# Designing a nanobody against a Brevibacillus SLH domain-containing protein

The target was an SLH domain-containing protein from Brevibacillus, possibly just one domain of it. The site was a largely helical surface, with neighbouring loops, that mixed charged, polar and hydrophobic side chains.

Target sequence: MGKYGDTALMTMKLVESQEASSPLEAWERASIHMFGAGTASQKKGCPKSAFFGLCEEGFVRGIEPGSYTTSVDNKAYALQAVEWLKKNPSLSPKPTQLWKALHIPKSHNNQMDVVLSLWNHGYIDR

Starting nanobody: EVQLVESGGGLVQAGGSLRLSCVASGIITDSNVMAWYRQPPGNERDWVATIIRRITLYADSVKGRFTVSRDNAKNTLYLQMNSLEPEDTATYYCWDMTNDIWGQGTLVTVSS

Structure prediction before any mutation:
Amino acid sequence: MGKYGDTALMTMKLVESQEASSPLEAWERASIHMFGAGTASQKKGCPKSAFFGLCEEGFVRGIEPGSYTTSVDNKAYALQAVEWLKKNPSLSPKPTQLWKALHIPKSHNNQMDVVLSLWNHGYIDR
Amino acid sequence: EVQLVESGGGLVQAGGSLRLSCVASGIITDSNVMAWYRQPPGNERDWVATIIRRITLYADSVKGRFTVSRDNAKNTLYLQMNSLEPEDTATYYCWDMTNDIWGQGTLVTVSS
């Protein structure tokens, strides 16, 4: 599990413990912890948008549906990944394997690290 | 051996409407993730819209103008395109992500 997957898990822990007042604050704090404030890695949009894209549709247990991201592309990729995982529940792909299985004509940028971390830790309904 | 065949493309004036159809030779269900992509002349293939069960998602450039839908009884995916602009000129492709099958495309030309 990469650091973006760990960021997603820490985000969930901060939400569950009520240490953060919103999921957006939780992600900001988790990503600062993992990467340092203001770094390119901390501000990377693709994994953040994948996380919040799932949240918008209510796919992440413990986070209310809503409006969290403007990136519809990364939301689409994350939702597509969840559908693939539901159809292949006995498989345990790595992030790059999952991205490849989706056949998206774009380069992977850690979106699947987030999806798989949430999936493997029971935050997405099977 | 699912095949996808797009139709409904053509020449239309700016402000006009077209409905594209994508007919699958096999059964599609709500568990199939289906999408529309487009390739403008001389450019790369760009995402347009995706349908995942009941969820519909649109690229910002088409939001509010295009509507994706499907009729599983007819094994058909639709793209309703309204308020067409010259920038919408492209070959439009249907994609079944579940089976990784692309159609051959249908050309849409929007004149000013």

Numbering is sequential along each chain, not an antibody scheme. All structures and binding outcomes here were computed rather than measured. Each round edited the working design, meaning the best one so far.

## The CDRs along the helical face

Round 1 made the binder edits S31D/I52V. S31, in CDR1, had hydrogen-bonded to target K87, while I52, in CDR2, rested against target L79, Q80 and E83. Predicted binding deteriorated versus the starting design, which was retained. The variant had no reliable pose, and the paired edits left the cause unclear.

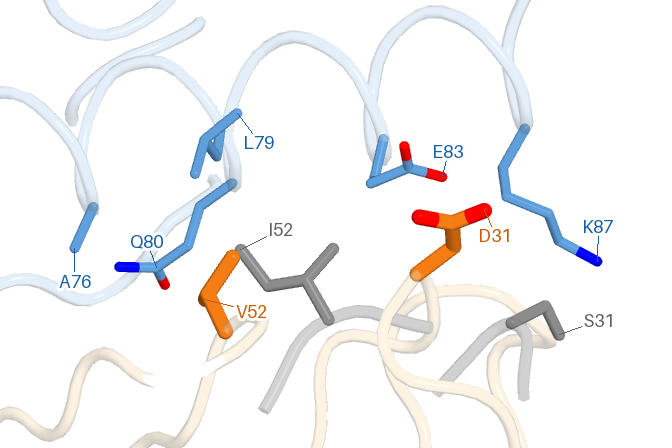
S31D/I52V near target A76, L79, Q80, E83 and K87, with old side chains gray, new ones orange and target residues blue. Here and below, any dashes link polar atoms that lie close in one sampled model; some don't hold up in repeat predictions, and the text doesn't count them.

Round 2 tried L57I/T98Q. L57, in CDR2, had touched target K75 and A76, and T98, in CDR3, target K87. Carrying both edits, the binder formed a stronger predicted interaction and became the working design. The pose shifted: I57 lay against target V72, D73, A76 and Y77, while Q98 stayed on K87. Framework W47 left target V72 and D73 and met P105, and framework Y37 traded P105 for a hydrogen bond to the target H103 backbone. Binder R53 also reached target F59. Neither edit could be credited alone.

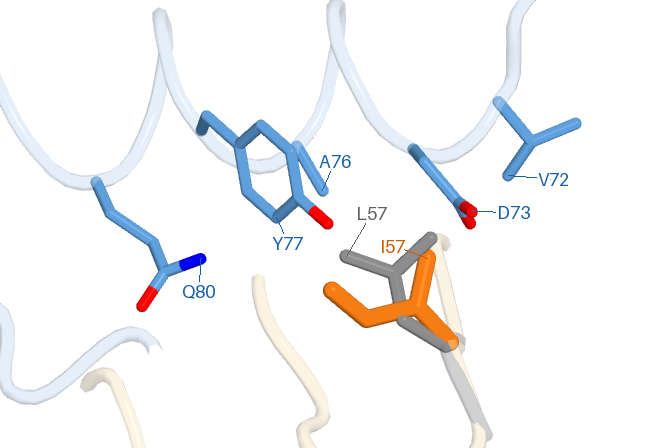
L57I beside target V72, D73, A76, Y77 and Q80, with the old binder overlaid on the new pose.

Round 3 tested T56D, at a CDR2 residue that only grazed target V72. Benchmarked against the working design, it ranked lower for predicted binding. D56 was just as peripheral, so contacts did not explain the loss.

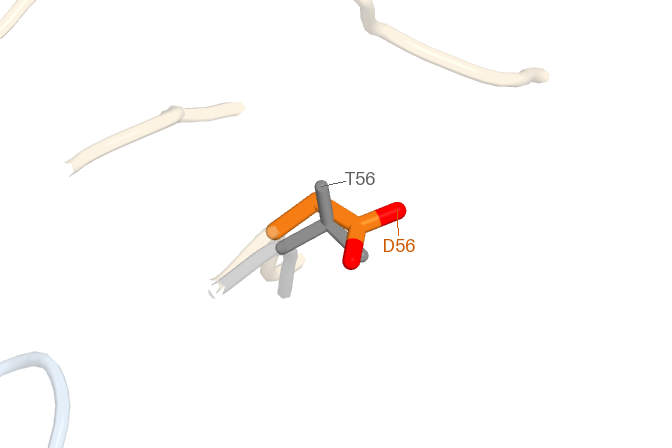
T56D, with no target residue close enough to draw.

Round 4 made M97Q in CDR3, where methionine by then lay against target E83 and W84. Following this edit, predicted binding was enhanced, and Q97 was carried forward. It kept W84 and hydrogen-bonded to both the backbone and side chain of target Q80, while binder W95 regained target L102. Glutamine has a similar reach to methionine, and its amide probably suited these polar partners better.

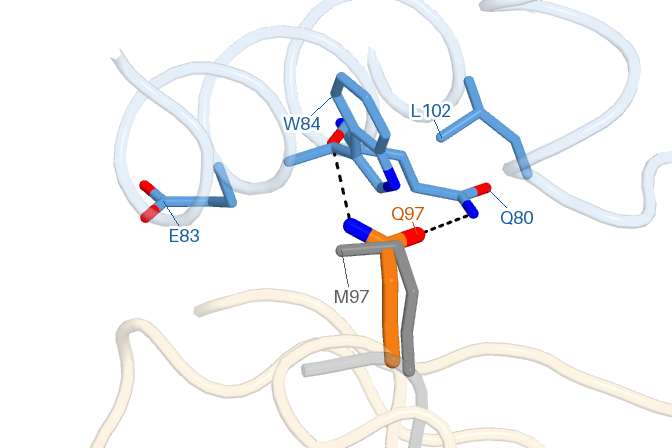
M97Q among target Q80, E83, W84 and L102.

## CDR2 and neighbouring loops

Round 5 tried I55T, where isoleucine had leaned on target K75. Predicted binding deteriorated sharply versus the working design. T55 touched target A76 instead, and binder R53 gained a salt bridge to target E57. A hydroxyl was probably a poor substitute for hydrocarbon beside the lysine's aliphatic stem.

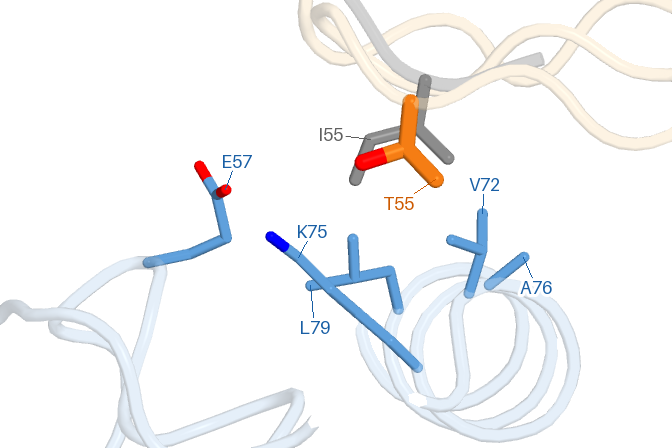
I55T near target E57, V72, K75, A76 and L79.

Round 6 replaced the same K75-facing isoleucine through I55L. Carrying leucine, the binder formed a weaker predicted interaction than the working design. L55 touched both K75 and A76, so broader contact was not enough. Losing the branch at the beta carbon may have altered the loop's fit.

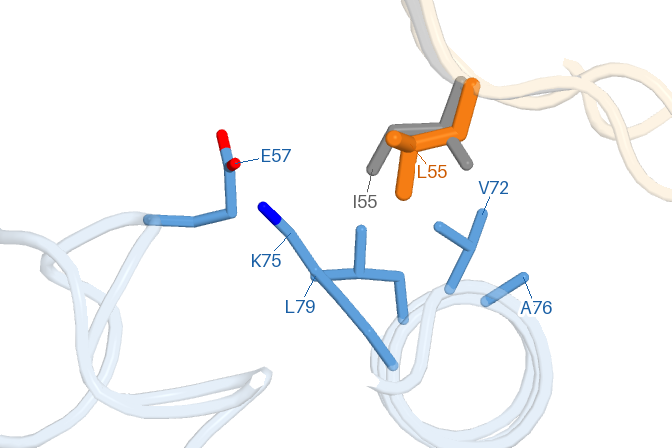
I55L near target E57, V72, K75, A76 and L79.

Round 7 reverted the residue covering target V72, D73, A76 and Y77 with I57L. Benchmarked against the working design, this variant ranked far lower for predicted binding. Leucine held the other contacts but lost Y77, suggesting that isoleucine's shape mattered. This isolated a benefit of I57, at least alongside Q97 and Q98.

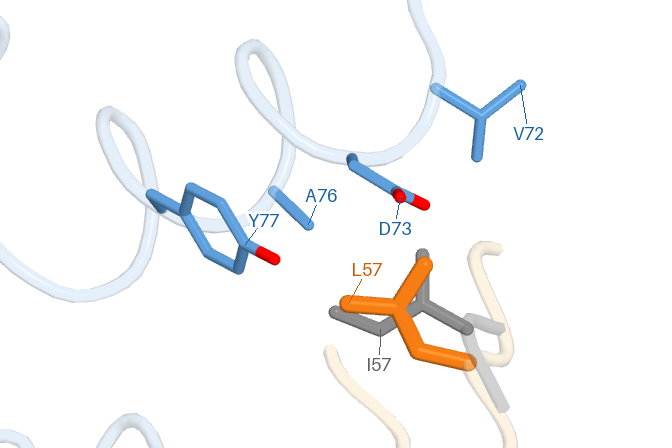
I57L against target V72, D73, A76 and Y77.

Round 8 tested R54I. The arginine had formed a salt bridge with target E57, though it also sat near the like-charged K75. Following the edit, predicted binding was reduced. I54 made no lasting target contact, and although binder R53 picked up E57, that apparently did not replace the original pairing.

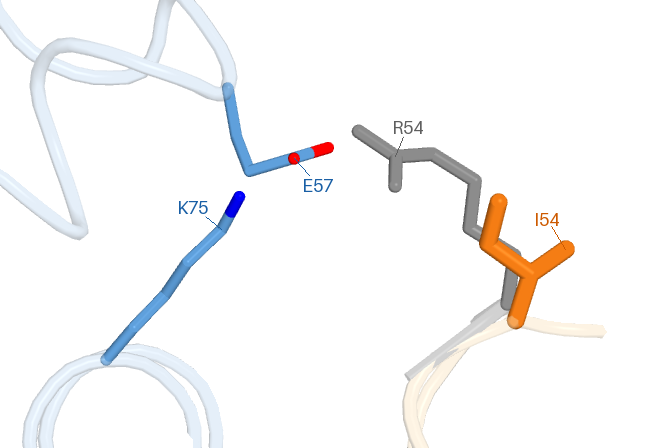
R54I near target E57 and K75.

Round 9 made S31Y in CDR1, where serine now only brushed target E83. Predicted binding declined versus the working design. Tyrosine made fuller contact with E83, which offered no clear explanation for the drop.

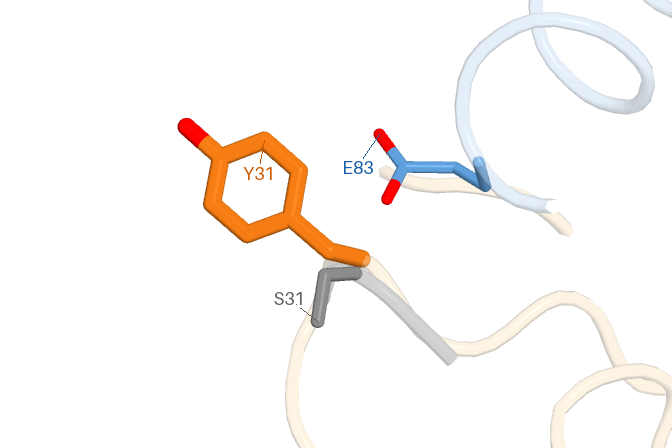
S31Y beside target E83.

Round 10 tried I52G, removing a side chain that rested on target L79. Carrying glycine, the binder formed a much weaker predicted interaction, and no dependable pose emerged. Lost hydrophobic contact and a more flexible CDR2 were both plausible causes.

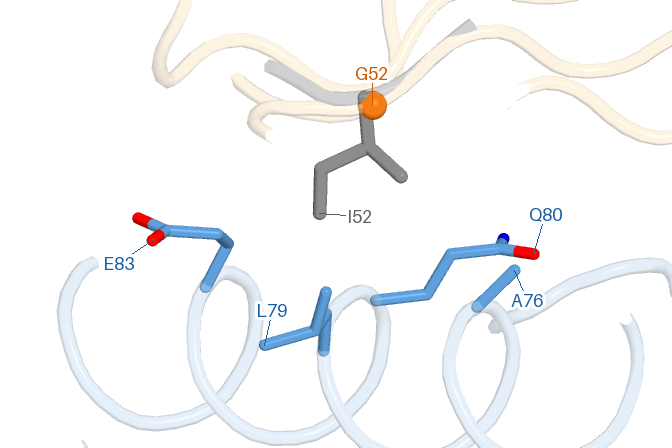
I52G near target A76, L79, Q80 and E83, with the variant overlaid on the earlier pose.

Round 11 combined I57R/Q98T. I57 had covered target V72, D73, A76 and Y77, while Q98 skimmed K87. Benchmarked against the working design, the pair ranked far lower for predicted binding. R57 formed a salt bridge to D73 and a hydrogen bond to Y77 but lost V72. T98 remained marginal, and binder W95 lost target L102. The new polar bonds did not rescue the pair, though either edit could have caused the loss.

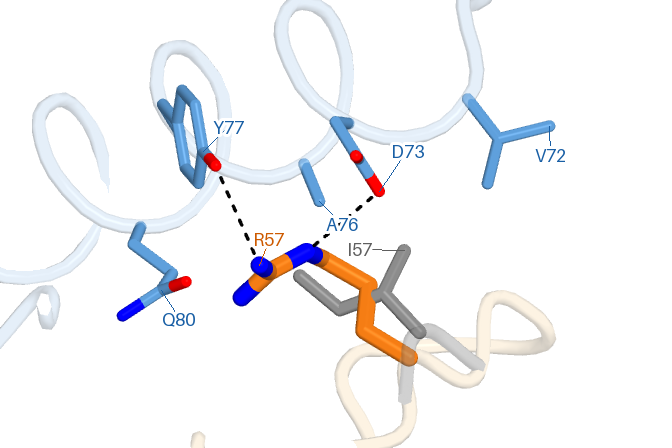
I57R beside target V72, D73, A76, Y77 and Q80.

## The target surface from V72 to K87

Round 12 made I52V alone, at the isoleucine touching target L79. Following this edit, predicted binding was enhanced, and the variant became the working design. V52 nestled against A76, L79 and Q80, suggesting that the smaller side chain seated better on the helix. Round 1's loss might therefore have reflected S31D or the different starting background.

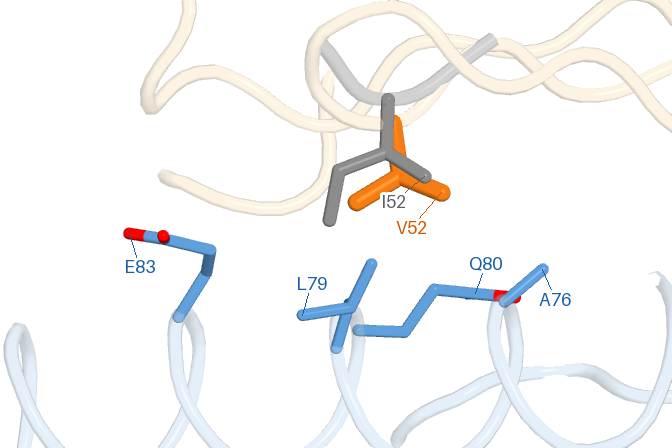
I52V against target A76, L79, Q80 and E83.

Round 13 tested I57P at the residue spanning target V72, D73, A76 and Y77. Predicted binding deteriorated versus the working design. Proline retained only A76, probably because its compact ring lacked isoleucine's reach.

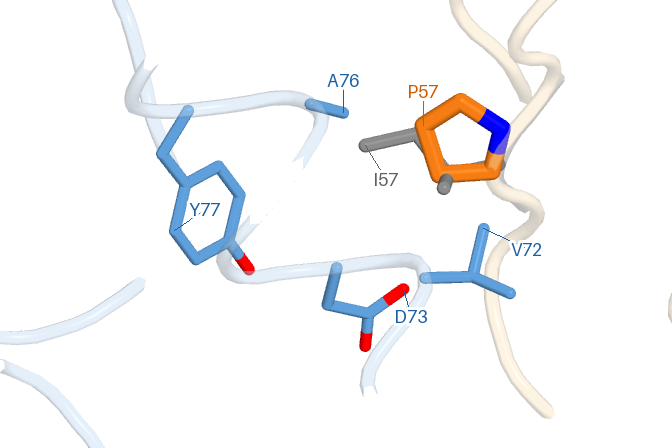
I57P near target V72, D73, A76 and Y77.

Round 14 tried I55V, again at the contact with target K75. Carrying valine, the binder roughly matched the working design in predicted binding, and I55 stayed. V55 touched K75, A76 and L79. Taken with the threonine and leucine results, this suggested a preference for a side chain both nonpolar and beta-branched.

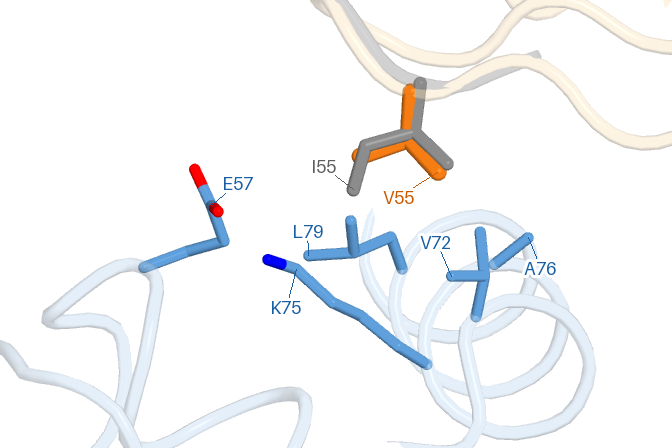
I55V near target E57, V72, K75, A76 and L79.

Round 15 made V52L, where valine had met target A76, L79 and Q80. Benchmarked against the working design, it ranked far lower for predicted binding. L52 touched L79 and E83, and the pose shifted. Binder W47 returned to target V72, D73 and A76, while binder Y37 and R53 lost target H103 and F59, respectively. Leucine seemed too long for the arrangement reached in round 2.

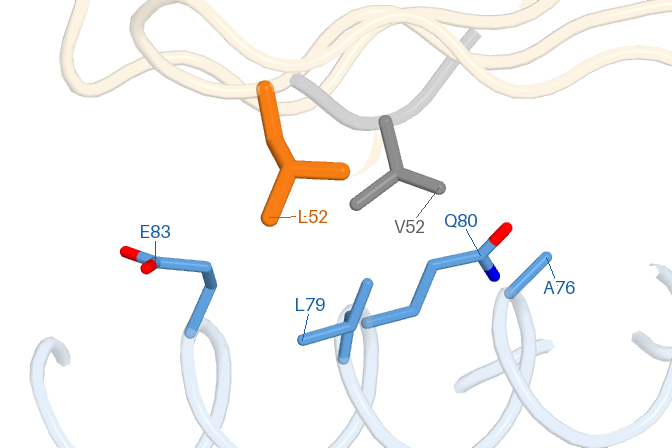
V52L near target A76, L79, Q80 and E83.

Round 16 tested V52T at the same A76, L79 and Q80 contact. Following this edit, predicted binding was greatly reduced, with no trustworthy pose. Threonine is nearly valine's shape, so its polarity was the likely problem.

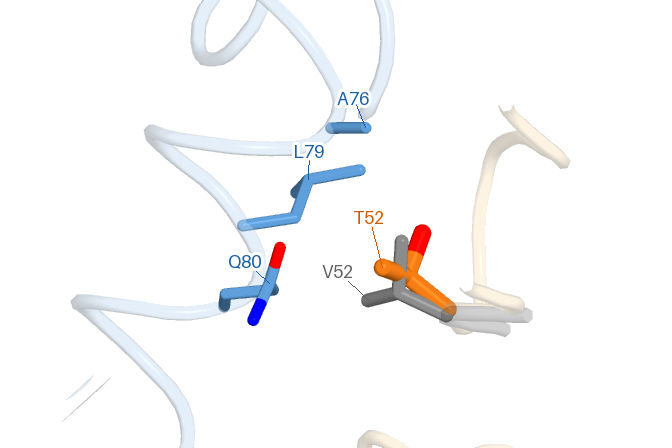
V52T near target A76, L79 and Q80, with the variant overlaid on the earlier pose.

Round 17 tried V52W against that same patch. Predicted binding fell steeply versus the working design, and the binder could not be placed with confidence. The indole was probably too bulky.

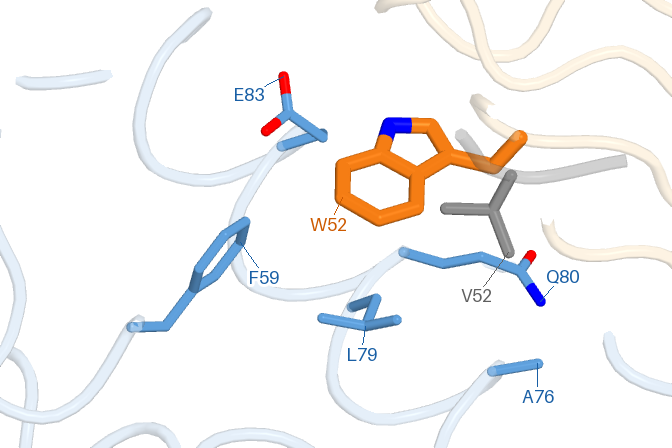
V52W near target F59, A76, L79, Q80 and E83.

Round 18 combined V52I/Q98T. V52 had touched target A76, L79 and Q80, and Q98 now rested on K87. Carrying both edits, the binder formed a much weaker predicted interaction. I52 kept only L79, and T98 scarcely reached K87. Binder R53 traded target E83 for E57, while binder W95 and Q97 lost target L102 and W84, respectively. The drop seemed larger than undoing round 12 would explain, hinting that Q98 helped, although it was never edited alone.

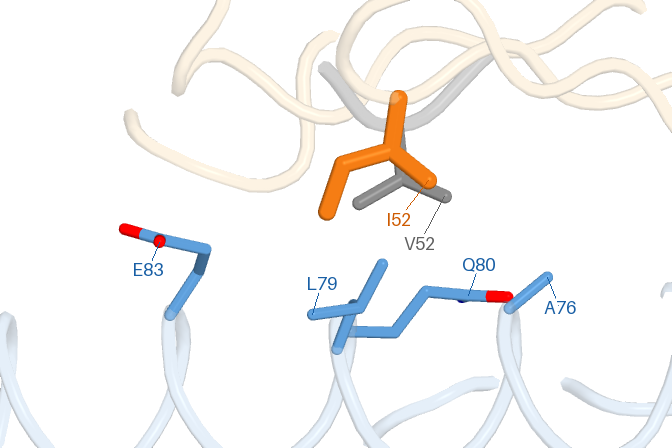
V52I near target A76, L79, Q80 and E83.

## The interface as a whole

The best design came from round 12 and carried I52V/L57I/M97Q/T98Q. Its predicted binding was far better than the start's, with a confidently modelled interface.

Final nanobody: EVQLVESGGGLVQAGGSLRLSCVASGIITDSNVMAWYRQPPGNERDWVATIVRRITIYADSVKGRFTVSRDNAKNTLYLQMNSLEPEDTATYYCWDQQNDIWGQGTLVTVSS

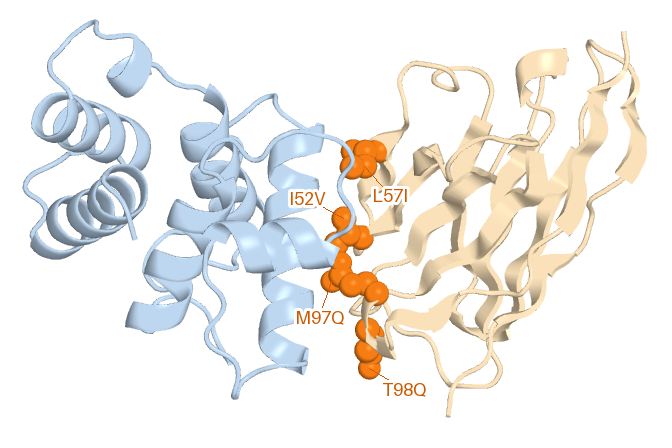
The final complex, with the target pale blue, the binder pale orange and changed side chains as orange spheres.

The predictions favored nonpolar, beta-branched side chains in CDR2: valine at 52 against target A76, L79 and Q80, isoleucine or valine at 55 beside K75, and isoleucine at 57 across V72, D73, A76 and Y77. They also favored binder R54 paired with target E57, and binder Q97 hydrogen-bonded to target Q80. The case for Q98 on target K87 was less certain.

Several residues were never varied but contributed modelled contacts. Binder V33 met target Q80 and E83, and R53 met F59 and E83. At the target's loop end of the site, binder Y37 met H103, W47 met P105, and W95 met L102 and H103.

The predictions disfavored glycine, threonine or anything larger than valine among the residues tried at 52, threonine or leucine at 55, and leucine or proline at 57. R54I, T56D and S31Y also lowered predicted binding. Extra contacts alone were a poor guide: the salt bridge from binder R53 to target E57 appeared only in variants predicted to bind worse.